# Seminar notes: fitting a nanobody to a thioredoxin-family protein

Our target is a thiol reductase thioredoxin from the bacterium Mesonia, possibly just one domain of it. Thioredoxin-family proteins typically carry out thiol-disulfide exchange.

Target sequence: MKINNLKSIKFSFLLFFLVNLYTLAQEKNPTADKNHTGLITQEDFRTGSTADWFIKAYDAYKPKKKVLKEIKKPIKKYHIKVFMGTWCPDSRREVPKLLKLLDDVNFKEKNLEIYSMDRSKSTENDYEEGLDIQRVPTIIFFDKNGKEVNRFVEFPQKTLEKDILKIVTEQPYKNVYAE

The binder is a nanobody, numbered straight along the chain rather than by an antibody scheme.

Starting binder sequence: QVQLQESGGGLVMTGGSLRLSCAVSGRTFTNGAFAWFRQAPGKEREFVSGMPSNSSRTYSADSVKDRFTISRDKTKNTVYLQMNSLKPEDTAVYYCAASAIFYPNGYADPENYDYWGQGTQVTVSS

Structure prediction before any mutation:
């Protein structure tokens, strides 16, 4: 975007409008000082206003090694979508743990999507459409054909890693709200 | 069986417009993506424009983002590419592609698309 040059009243108004339009376009790229709405990455959590609680929960999580060993191979066939709210205590607890778990098993970043939702559980581009996101965090596991296999919702039945193990090995699993 | 069938290609003068269509059959894509790629003679296949199947968001290569618009009609299960202000550099075979999974960090990578059409030729003459 280039700022044009003339300083007449009409040209100054046009320049002001163009600068405001540029600012609006910048706002849709969530580099602003707070909001993580829409598609986000682990780096976004570590470099913004979310860093303190993210890093603390990530570093504190000690998943059982035997469980991770059993997750490592079967999890590779899944695509994972995570819906969360940076305002949500359950999301602040579980999402850092999930990312630690995925890092520990070398899960490929291309197969992971994390979406931050507003308090009405919406995203700007409707990424949640058709997925029935009632609560956050929701972690949905899709097979390679794009079919949902199962989901984790809000908090675990046992532990996060034990719940994920059941999901990725296709054992019987119901999240705390299923039924 | 999934099929993608492109139509709407042809010869057009510089500055003209074309609308490409891609009829999608064999399944619905609920968590996937659609894209247009193109390949000119002697060049690698390159990303043109794409969209997730469950979102209004679109992505376009910088070279076309002000001139080309991807869209979708869910009731007709058809993906479109509206091409305006065509230039000779746009001459290529255009391919429709679909994937069962949307990859937001890899939407421009052709290896992330599972299904491909046969292609339709677009030729832009001076």
């Amino acid at each position: 975007m280039k700022i044009n040059n003339l300083k007449s009243i009409k040209f100054s108004f046009l320049l002001f409008f163009l600068v405001n339009l540029y600012t609006l376009a910048q706002e849709k790229n969530p580099t602003a000082d707070k909001n993580h709405t829409g598609l986000i990455t682990q780096e976004d959590f570590r470099t913004g206003s979310t860093a303190d609680w993210f890093i603390k929960a990530y570093d504190a999580y000690k998943p059982k090694k035997k469980v991770l060993k059993e997750i490592k191979k079967p999890i590779k066939k899944y695509h994972i979508k995570v819906f969360m709210g940076t305002w949500c205590p359950d999301s602040r607890r579980e999402v850092p743990k999930l990312l630690k778990l995925l890092d520990d098993v070398n899960f490929k970043e291309k197969n992971l999507e994390i979406y931050s939702m507003d308090r009405s559980k919406s995203t700007e581009n409707d990424y949640e459409e058709g997925l029935d996101i009632q609560r956050v965090p929701t972690i949905i596991f899709f097979d390679k054909n794009g079919k949902e296999v199962n989901r984790f919702v809000e908090f675990p039945q046992k532990t996060l890693e034990k719940d994920i193990l059941k999901i990725v090995t296709e054992q019987p699993y119901k999240n705390v709200y299923a039924e | 069986q999934v099929q993608l069938q492109e139509s709407g290609g042809g010869l057009v003068m510089t500055g003209g417009s074309l609308r490409l269509s891609c009829a999608v059959s064999g399944r619905t894509f609920t968590n996937g993506a659609f894209a247009w790629f193109r390949q000119a003679p002697g060049k690698e296949r390159e990303f043109v424009s794409g969209m997730p199947s469950n979102s209004s968001r679109t992505y376009s290569a910088d070279s076309v983002k002000d001139r080309f618009t991807i869209s979708r009609d869910k009731t007709k299960n058809t993906v479109y590419l509206q091409m305006n202000s065509l230039k000779p550099e746009d001459t290529a075979v255009y391919y429709c592609a679909a994937s069962a999974i949307f990859y937001p960090n890899g939407y421009a990578d052709p290896e992330n698309y599972d299904y491909w059409g046969q292609g339709t030729q677009v030729t832009v003459s001076s």

Everything here, structures and outcomes alike, is a model's prediction; no experiment has tested it.

The site on the target mixes strand residues (H79, K81, E113, Y115, F142) with loops around L39, K110, N125 to L131, and D143 to E148. It offers greasy and aromatic patches, charges of both signs, and exposed loop backbone. In the starting model, the binder's CDR1 reaches N145, G146 and F142 through R27 and N31. CDR2 covers the N125 to Y127 stretch. CDR3 lays I101 and Y103 against H79, sets P104 on L39 and E113, and hydrogen-bonds K110 through N112. We take the variants in order, each judged against the incumbent, the best design so far.

1. The first variant carries N31F in CDR1 and A100L in CDR3. As for this pair, the binder is predicted to end up binding worse, so the incumbent stays. In the incumbent, N31 rests on the target's F142 and hydrogen-bonds the backbone of G146, while A100 sits against N145. The variant has no reliable modelled pose, so its new contacts can't be read. One inference is that phenylalanine gives up the amide that N31 uses at G146; the share due to A100L is unknown.

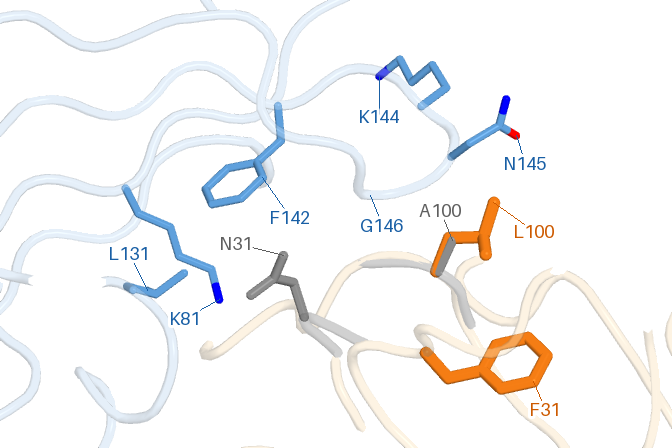
N31F and A100L laid onto the earlier design's pose, near target residues L131, F142, N145 and G146; old side chains are gray, new ones orange and the target's residues blue. The close-ups each come from a single predicted structure, whose polar contacts are dashed; the text counts only contacts that most of the models share.

2. Next come F102W and N112Q, both in CDR3. Once they are made, the predicted interaction with the target is undermined, and the incumbent holds. F102 starts out close to H79, E113, Y115 and Y127 without settling firmly on any of them, and N112 hydrogen-bonds K110. Again the variant's pose can't be trusted. Both replacements are larger, so crowding is a possible reason, but the pair can't be separated.

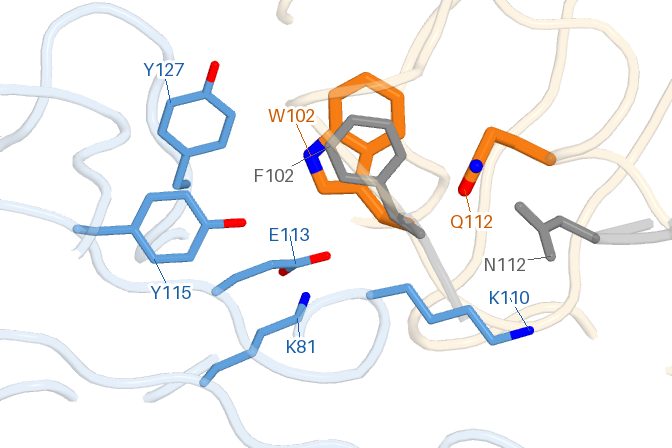
F102W and N112Q on the binder, with target residues K81, K110, E113, Y115 and Y127.

3. Now a single mutation in CDR2, N54R. Computationally, the binder carrying it binds unfavorably compared with the incumbent, which is kept. N54 hydrogen-bonds the backbone of the target's Y127. With arginine there, the model settles on no dependable pose, so the contacts don't tell us why.

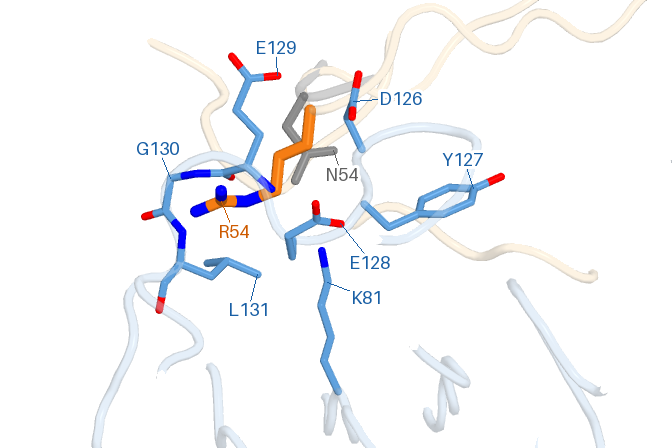
N54R laid onto the earlier design's pose, with target residues Y127, E129, G130 and L131 among those drawn.

4. This variant pairs R57P in CDR2 with I101V in CDR3. Under these mutations, predicted binding to the target is worse, and the incumbent stays. R57 lies along N125, and I101 nestles against H79 and G146. The variant's own contacts are too uncertain to use. Proline removes arginine's long charged chain and valine is a little smaller than isoleucine, so lost reach is a fair inference, though not one we can assign to either mutation.

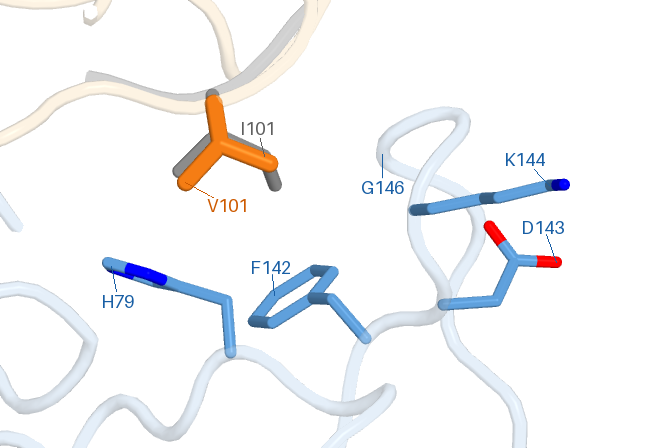
I101V on the binder, with target residues H79, F142, D143, K144 and G146.

5. Here is N105R, alone, in CDR3. Variant N105R on the binder: predicted affinity is increased relative to the incumbent, so arginine 105 is carried forward. N105 merely comes near the target's E109. R105 lies against L39 instead. The likely reason is size: arginine's longer chain can cover a hydrophobic neighbor that asparagine doesn't touch.

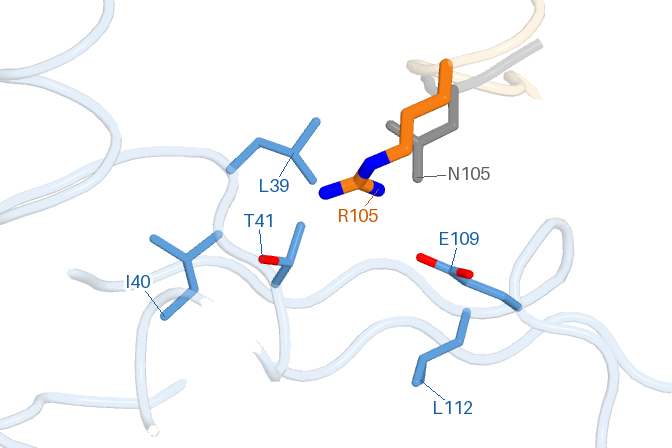
N105R on the binder, with target residues L39, I40, T41, E109 and L112.

6. Let's talk about S56G in CDR2 and F102L in CDR3. Together they are predicted to hurt binding badly, and the incumbent with R105 stays. S56 only skims N125 and D126, while F102 hovers near H79, E113, Y115 and Y127. No credible pose comes back for the variant. Leucine is greasy but not aromatic, which may matter beside two tyrosines, though S56G could also contribute.

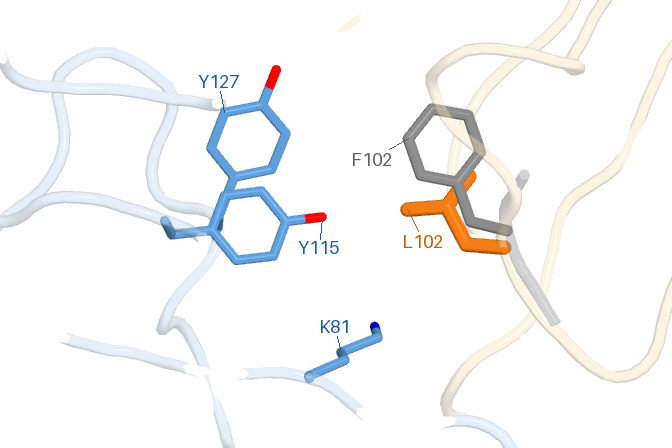
F102L on the binder, with target residues K81, Y115 and Y127.

7. The next variant combines S55Y in CDR2 with P104A in CDR3. As for this pair, the binder is predicted to end up binding far better, and both mutations enter the incumbent. S55 had hydrogen-bonded the backbone of N125 and touched Y127; Y55 has no lasting contact with the target. A104, by contrast, keeps L39, adds Y115 and Y127, and hydrogen-bonds E113 through its own backbone. Nearby, F102's backbone bonds K81, and R105's side chain bonds the backbones of E109 and L112. Alanine is smaller than proline and leaves its backbone NH free, which may let the loop settle closer. The contacts point toward P104A, but no variant isolates it.

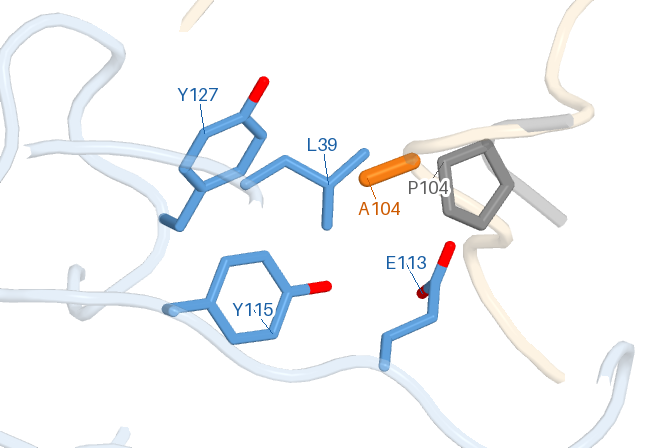
P104A on the binder, with target residues L39, E113, Y115 and Y127.

8. We turn to R105L and N112T in CDR3. Once they are made, the predicted interaction is undermined, so neither is kept. L105 still covers L39 and keeps its backbone hydrogen bond to E113, but it loses the side-chain bonds R105 makes to the backbones of E109 and L112. T112 loses N112's hydrogen bond to K110. The inference is that lost polar contacts cost more than the retained greasy one repays.

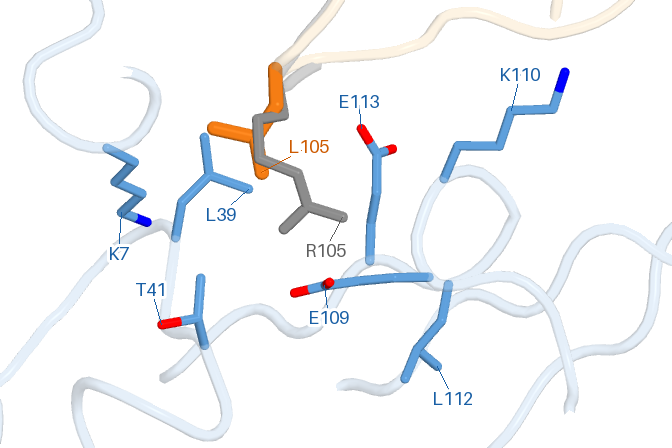
R105L on the binder, with target residues L39, T41, E109, L112 and E113 among those drawn.

9. I101H stands alone in CDR3. Computationally, the binder carrying it binds unfavorably compared with the incumbent, which remains. H101 still sits on the target's H79 and gains a hydrogen bond to the backbone of D143. Elsewhere, Y55 now meets Y127 and R105 meets T41, but the backbone bonds from F102 to K81 and from R105 to E113 disappear. Histidine is more polar than isoleucine, so it may suit this spot less well.

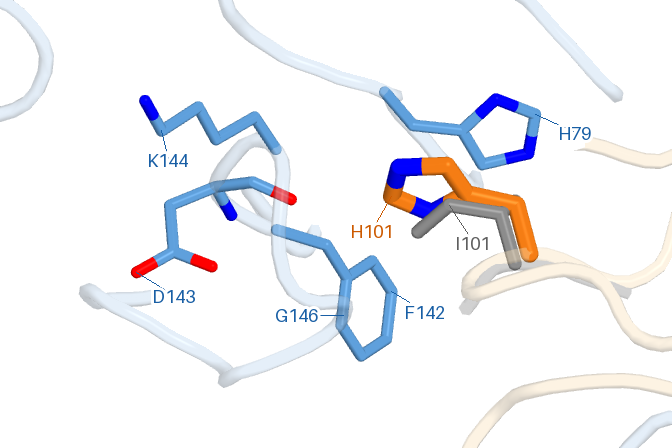
I101H on the binder, with target residues H79, F142, D143, K144 and G146.

10. N54R returns, this time with Y55S, both in CDR2. Under this pair, predicted binding to the target is better, and both join the incumbent; position 55 is serine again. N54 had bonded the backbone of E129. R54 bonds the backbone of G130 and lies over G130 and L131, while S55 hydrogen-bonds E129, where Y55 had no steady contact. I101 also gains F142 and G146, though R105 gives up its bond to E109's backbone. Arginine's reach along this loop is a plausible reason. N54R alone did poorly in the original design, so its value seems to depend on its surroundings.

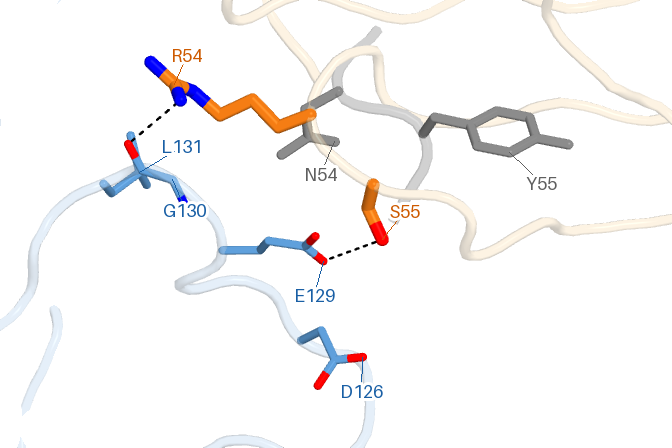
N54R and Y55S on the binder, with target residues D126, E129, G130 and L131.

11. Now S55W in CDR2 with N112S in CDR3. Variant S55W, N112S on the binder: predicted affinity is decreased relative to the incumbent, which stays. W55 spreads over Y127 and E129 but loses serine's hydrogen bond to E129. S112 no longer holds K110, and I101 comes off F142. Serine is shorter than asparagine, so it may simply not reach K110; how much each mutation costs is unresolved.

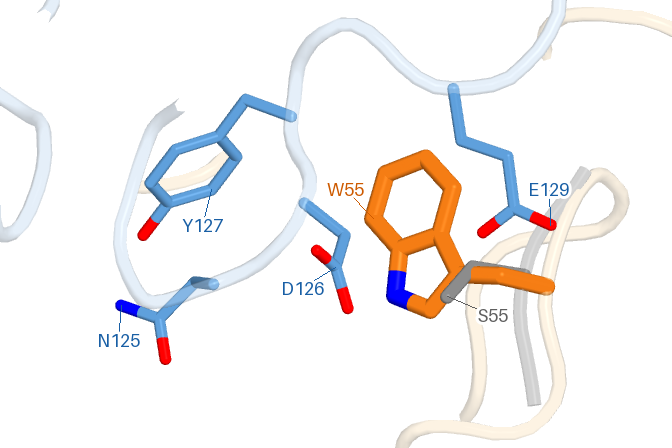
S55W on the binder, with target residues N125, D126, Y127 and E129.

12. Let's talk about N31Y in CDR1 and E111L in CDR3. The pair is predicted to hurt binding a great deal, and the incumbent is unchanged. Y31 touches L131 and F142 but drops the hydrogen bond to G146's backbone. R54 loses L131, and I101 loses both F142 and G146. At 111, both the old and the new residue only come near K110, though leucine lacks glutamate's negative charge. The larger tyrosine may be disturbing its neighbors.

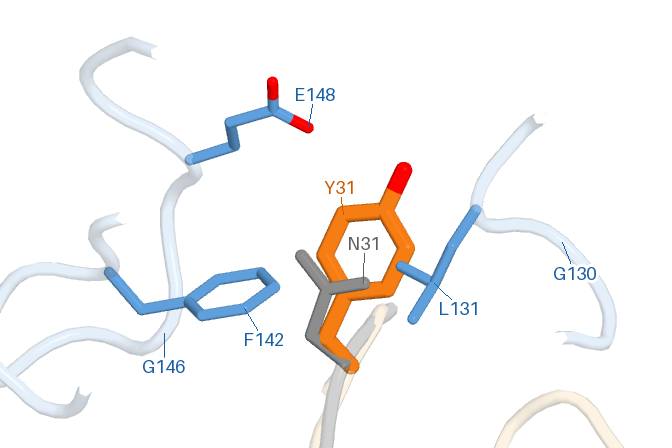
N31Y on the binder, with target residues G130, L131, F142, G146 and E148.

13. R27Q in CDR1 joins I101H in CDR3. As for this pair, the binder is predicted to end up binding far worse, so both are dropped. R27 hydrogen-bonds the backbone of N145, but Q27 only comes near it. H101 keeps H79 and bonds the backbones of D143 and K144, yet gives up F142 and G146. In CDR2, some new bonds form while R57 loses its salt bridge with D126. Swapping a greasy side chain for a polar one at 101 again fits the result, with R27Q's share unknown.

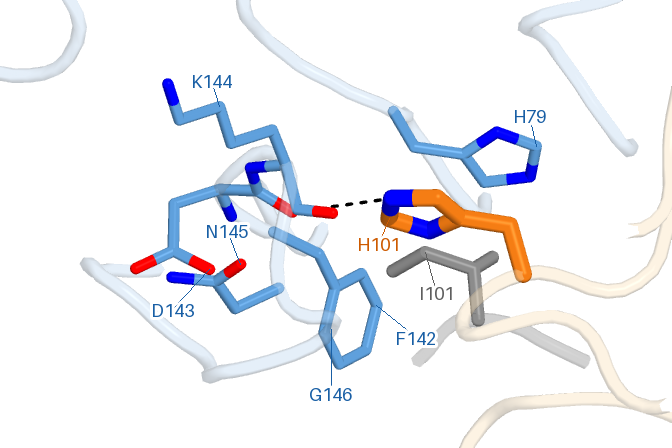
I101H on the binder, with target residues H79, F142, D143, N145 and G146 among those drawn.

14. Two CDR3 neighbors change here, Y103R and A104V. Once they are made, the predicted interaction is undermined, and the incumbent holds. R103 still rests on H79, V104 keeps all of A104's contacts, and R105 gains a salt bridge with E109. The visible loss is N112's hydrogen bond to K110. Losing tyrosine's aromatic ring beside H79 is a possible reason, but the listed contacts explain little.

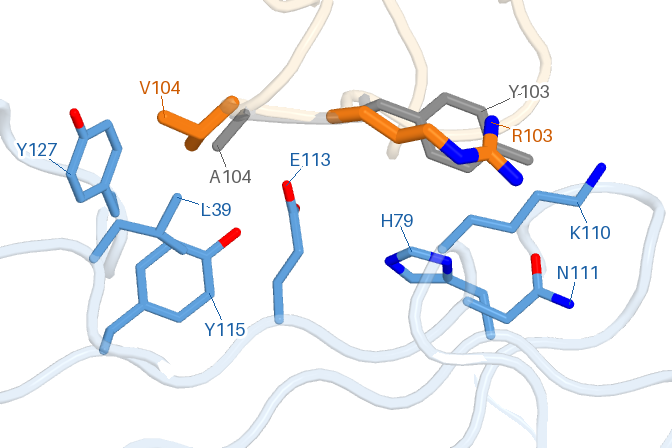
Y103R and A104V on the binder, with target residues L39, H79, K110, E113 and Y115 among those drawn.

15. Y103R comes back with N31L in CDR1. Computationally, this binder binds far less favorably than the incumbent, which stays. N31 holds F142 and the backbone of G146; Y103 sits on H79. The variant gives no pose worth reading. Leucine can't make asparagine's side-chain hydrogen bond, which may account for part of the loss.

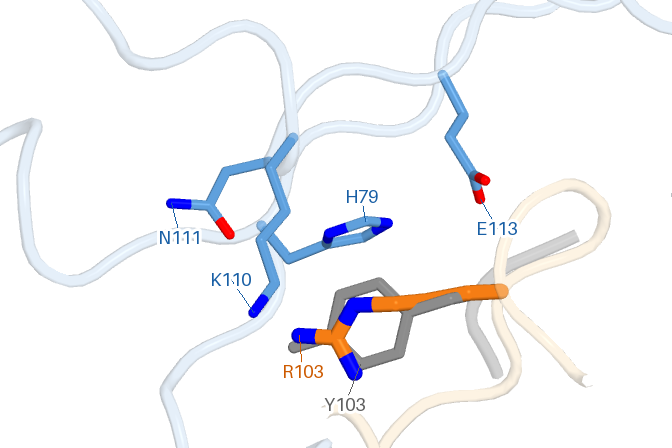
Y103R laid onto the earlier design's pose, with target residues H79, K110, N111 and E113.

16. Y103E is tried alone. Under it, predicted binding to the target is much worse, and tyrosine stays. E103 only comes near H79, K110 and E113, without tyrosine's firm contact on H79. I101 loses F142, and N112 loses K110. Glutamate has no aromatic ring to lay against H79, which is the likeliest reason.

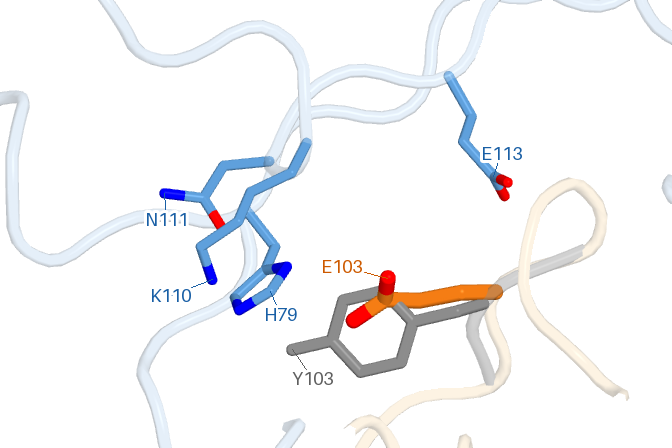
Y103E on the binder, with target residues H79, K110, N111 and E113.

17. Next, F102R and E111P in CDR3. Variant F102R, E111P on the binder: predicted affinity is sharply decreased relative to the incumbent, which is kept. R102 retains the backbone bond to K81 and its contact with Y127, and even adds bonds to the backbones of N125 and D126. Yet R54 loses L131, A104 loses Y115, and N112 loses K110, while P111 no longer comes near K110. Replacing an aromatic side chain with a charged one may be part of the cost, but the pair can't be untangled.

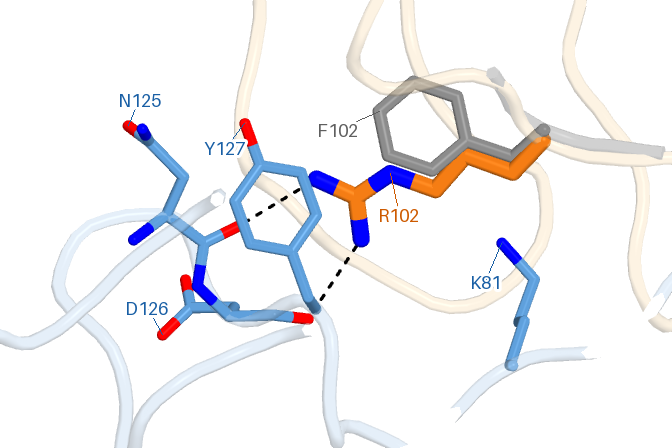
F102R with the old binder laid onto the new pose, and target residues K81, N125, D126 and Y127.

18. S55T in CDR2 is paired with F102P in CDR3. Let's talk about what they do: they are predicted to hurt binding severely, and the incumbent stands. S55 hydrogen-bonds E129, and F102 touches Y127 while its backbone bonds K81. The variant has no pose solid enough to compare. Proline has neither phenylalanine's aromatic ring nor a free backbone NH, so F102P is a plausible culprit, not a proven one.

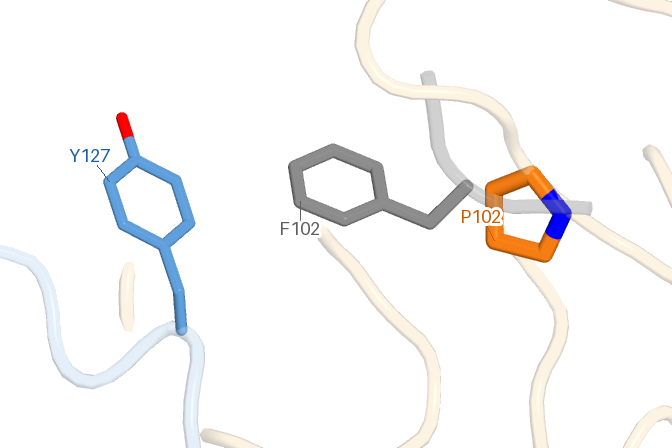
F102P laid onto the earlier design's pose, with target residue Y127.

The overall best is therefore the incumbent from the tenth variant: the starting nanobody plus N54R, P104A and N105R. It is predicted to bind far better than the start.

Final binder sequence: QVQLQESGGGLVMTGGSLRLSCAVSGRTFTNGAFAWFRQAPGKEREFVSGMPSRSSRTYSADSVKDRFTISRDKTKNTVYLQMNSLKPEDTAVYYCAASAIFYARGYADPENYDYWGQGTQVTVSS

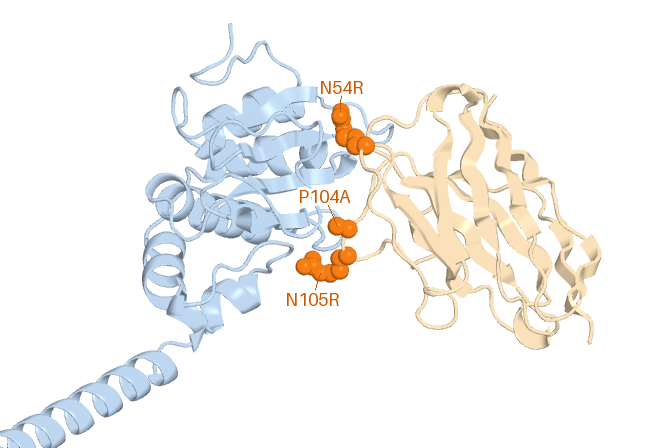
The whole final complex, with the target pale blue, the binder pale orange, and the side chains that differ from the start shown as orange spheres.

So what does this target want from a binder? The predictions favor a CDR3 that is greasy and aromatic at its center. Position 101 favors isoleucine against H79, F142 and G146; histidine alone is worse, and valine did poorly in company. Position 102 favors phenylalanine by Y127: tryptophan, leucine, arginine and proline all lost, though always with a partner mutation. Position 103 favors tyrosine on H79. Glutamate alone is much worse there, and arginine lost in both of its pairings.

Beside them, a small alanine at 104 fits among L39, Y115 and Y127, with the caveat that it arrived together with S55Y. Arginine at 105 is the clearest single gain, and leucine there lost alongside N112T. Asparagine at 112 looks right for K110, since glutamine, threonine and serine all lost, again only in pairs.

At the edges, the predictions favor side chains that can hydrogen-bond the target's loops. Asparagine at 31 serves G146, and phenylalanine, tyrosine and leucine all came out worse in pairs. R27 reaches N145, and R57 reaches E124 and D126; each was replaced only in losing pairs. Arginine at 54 seems to help along G130 and L131, but only in the later design, accompanied by serine at 55.

What to avoid, on these predictions, is a charge at 103, a polar swap at 101, or the loss of phenylalanine at 102. New contacts alone are no guarantee either: several variants gained hydrogen bonds and were still predicted to bind worse.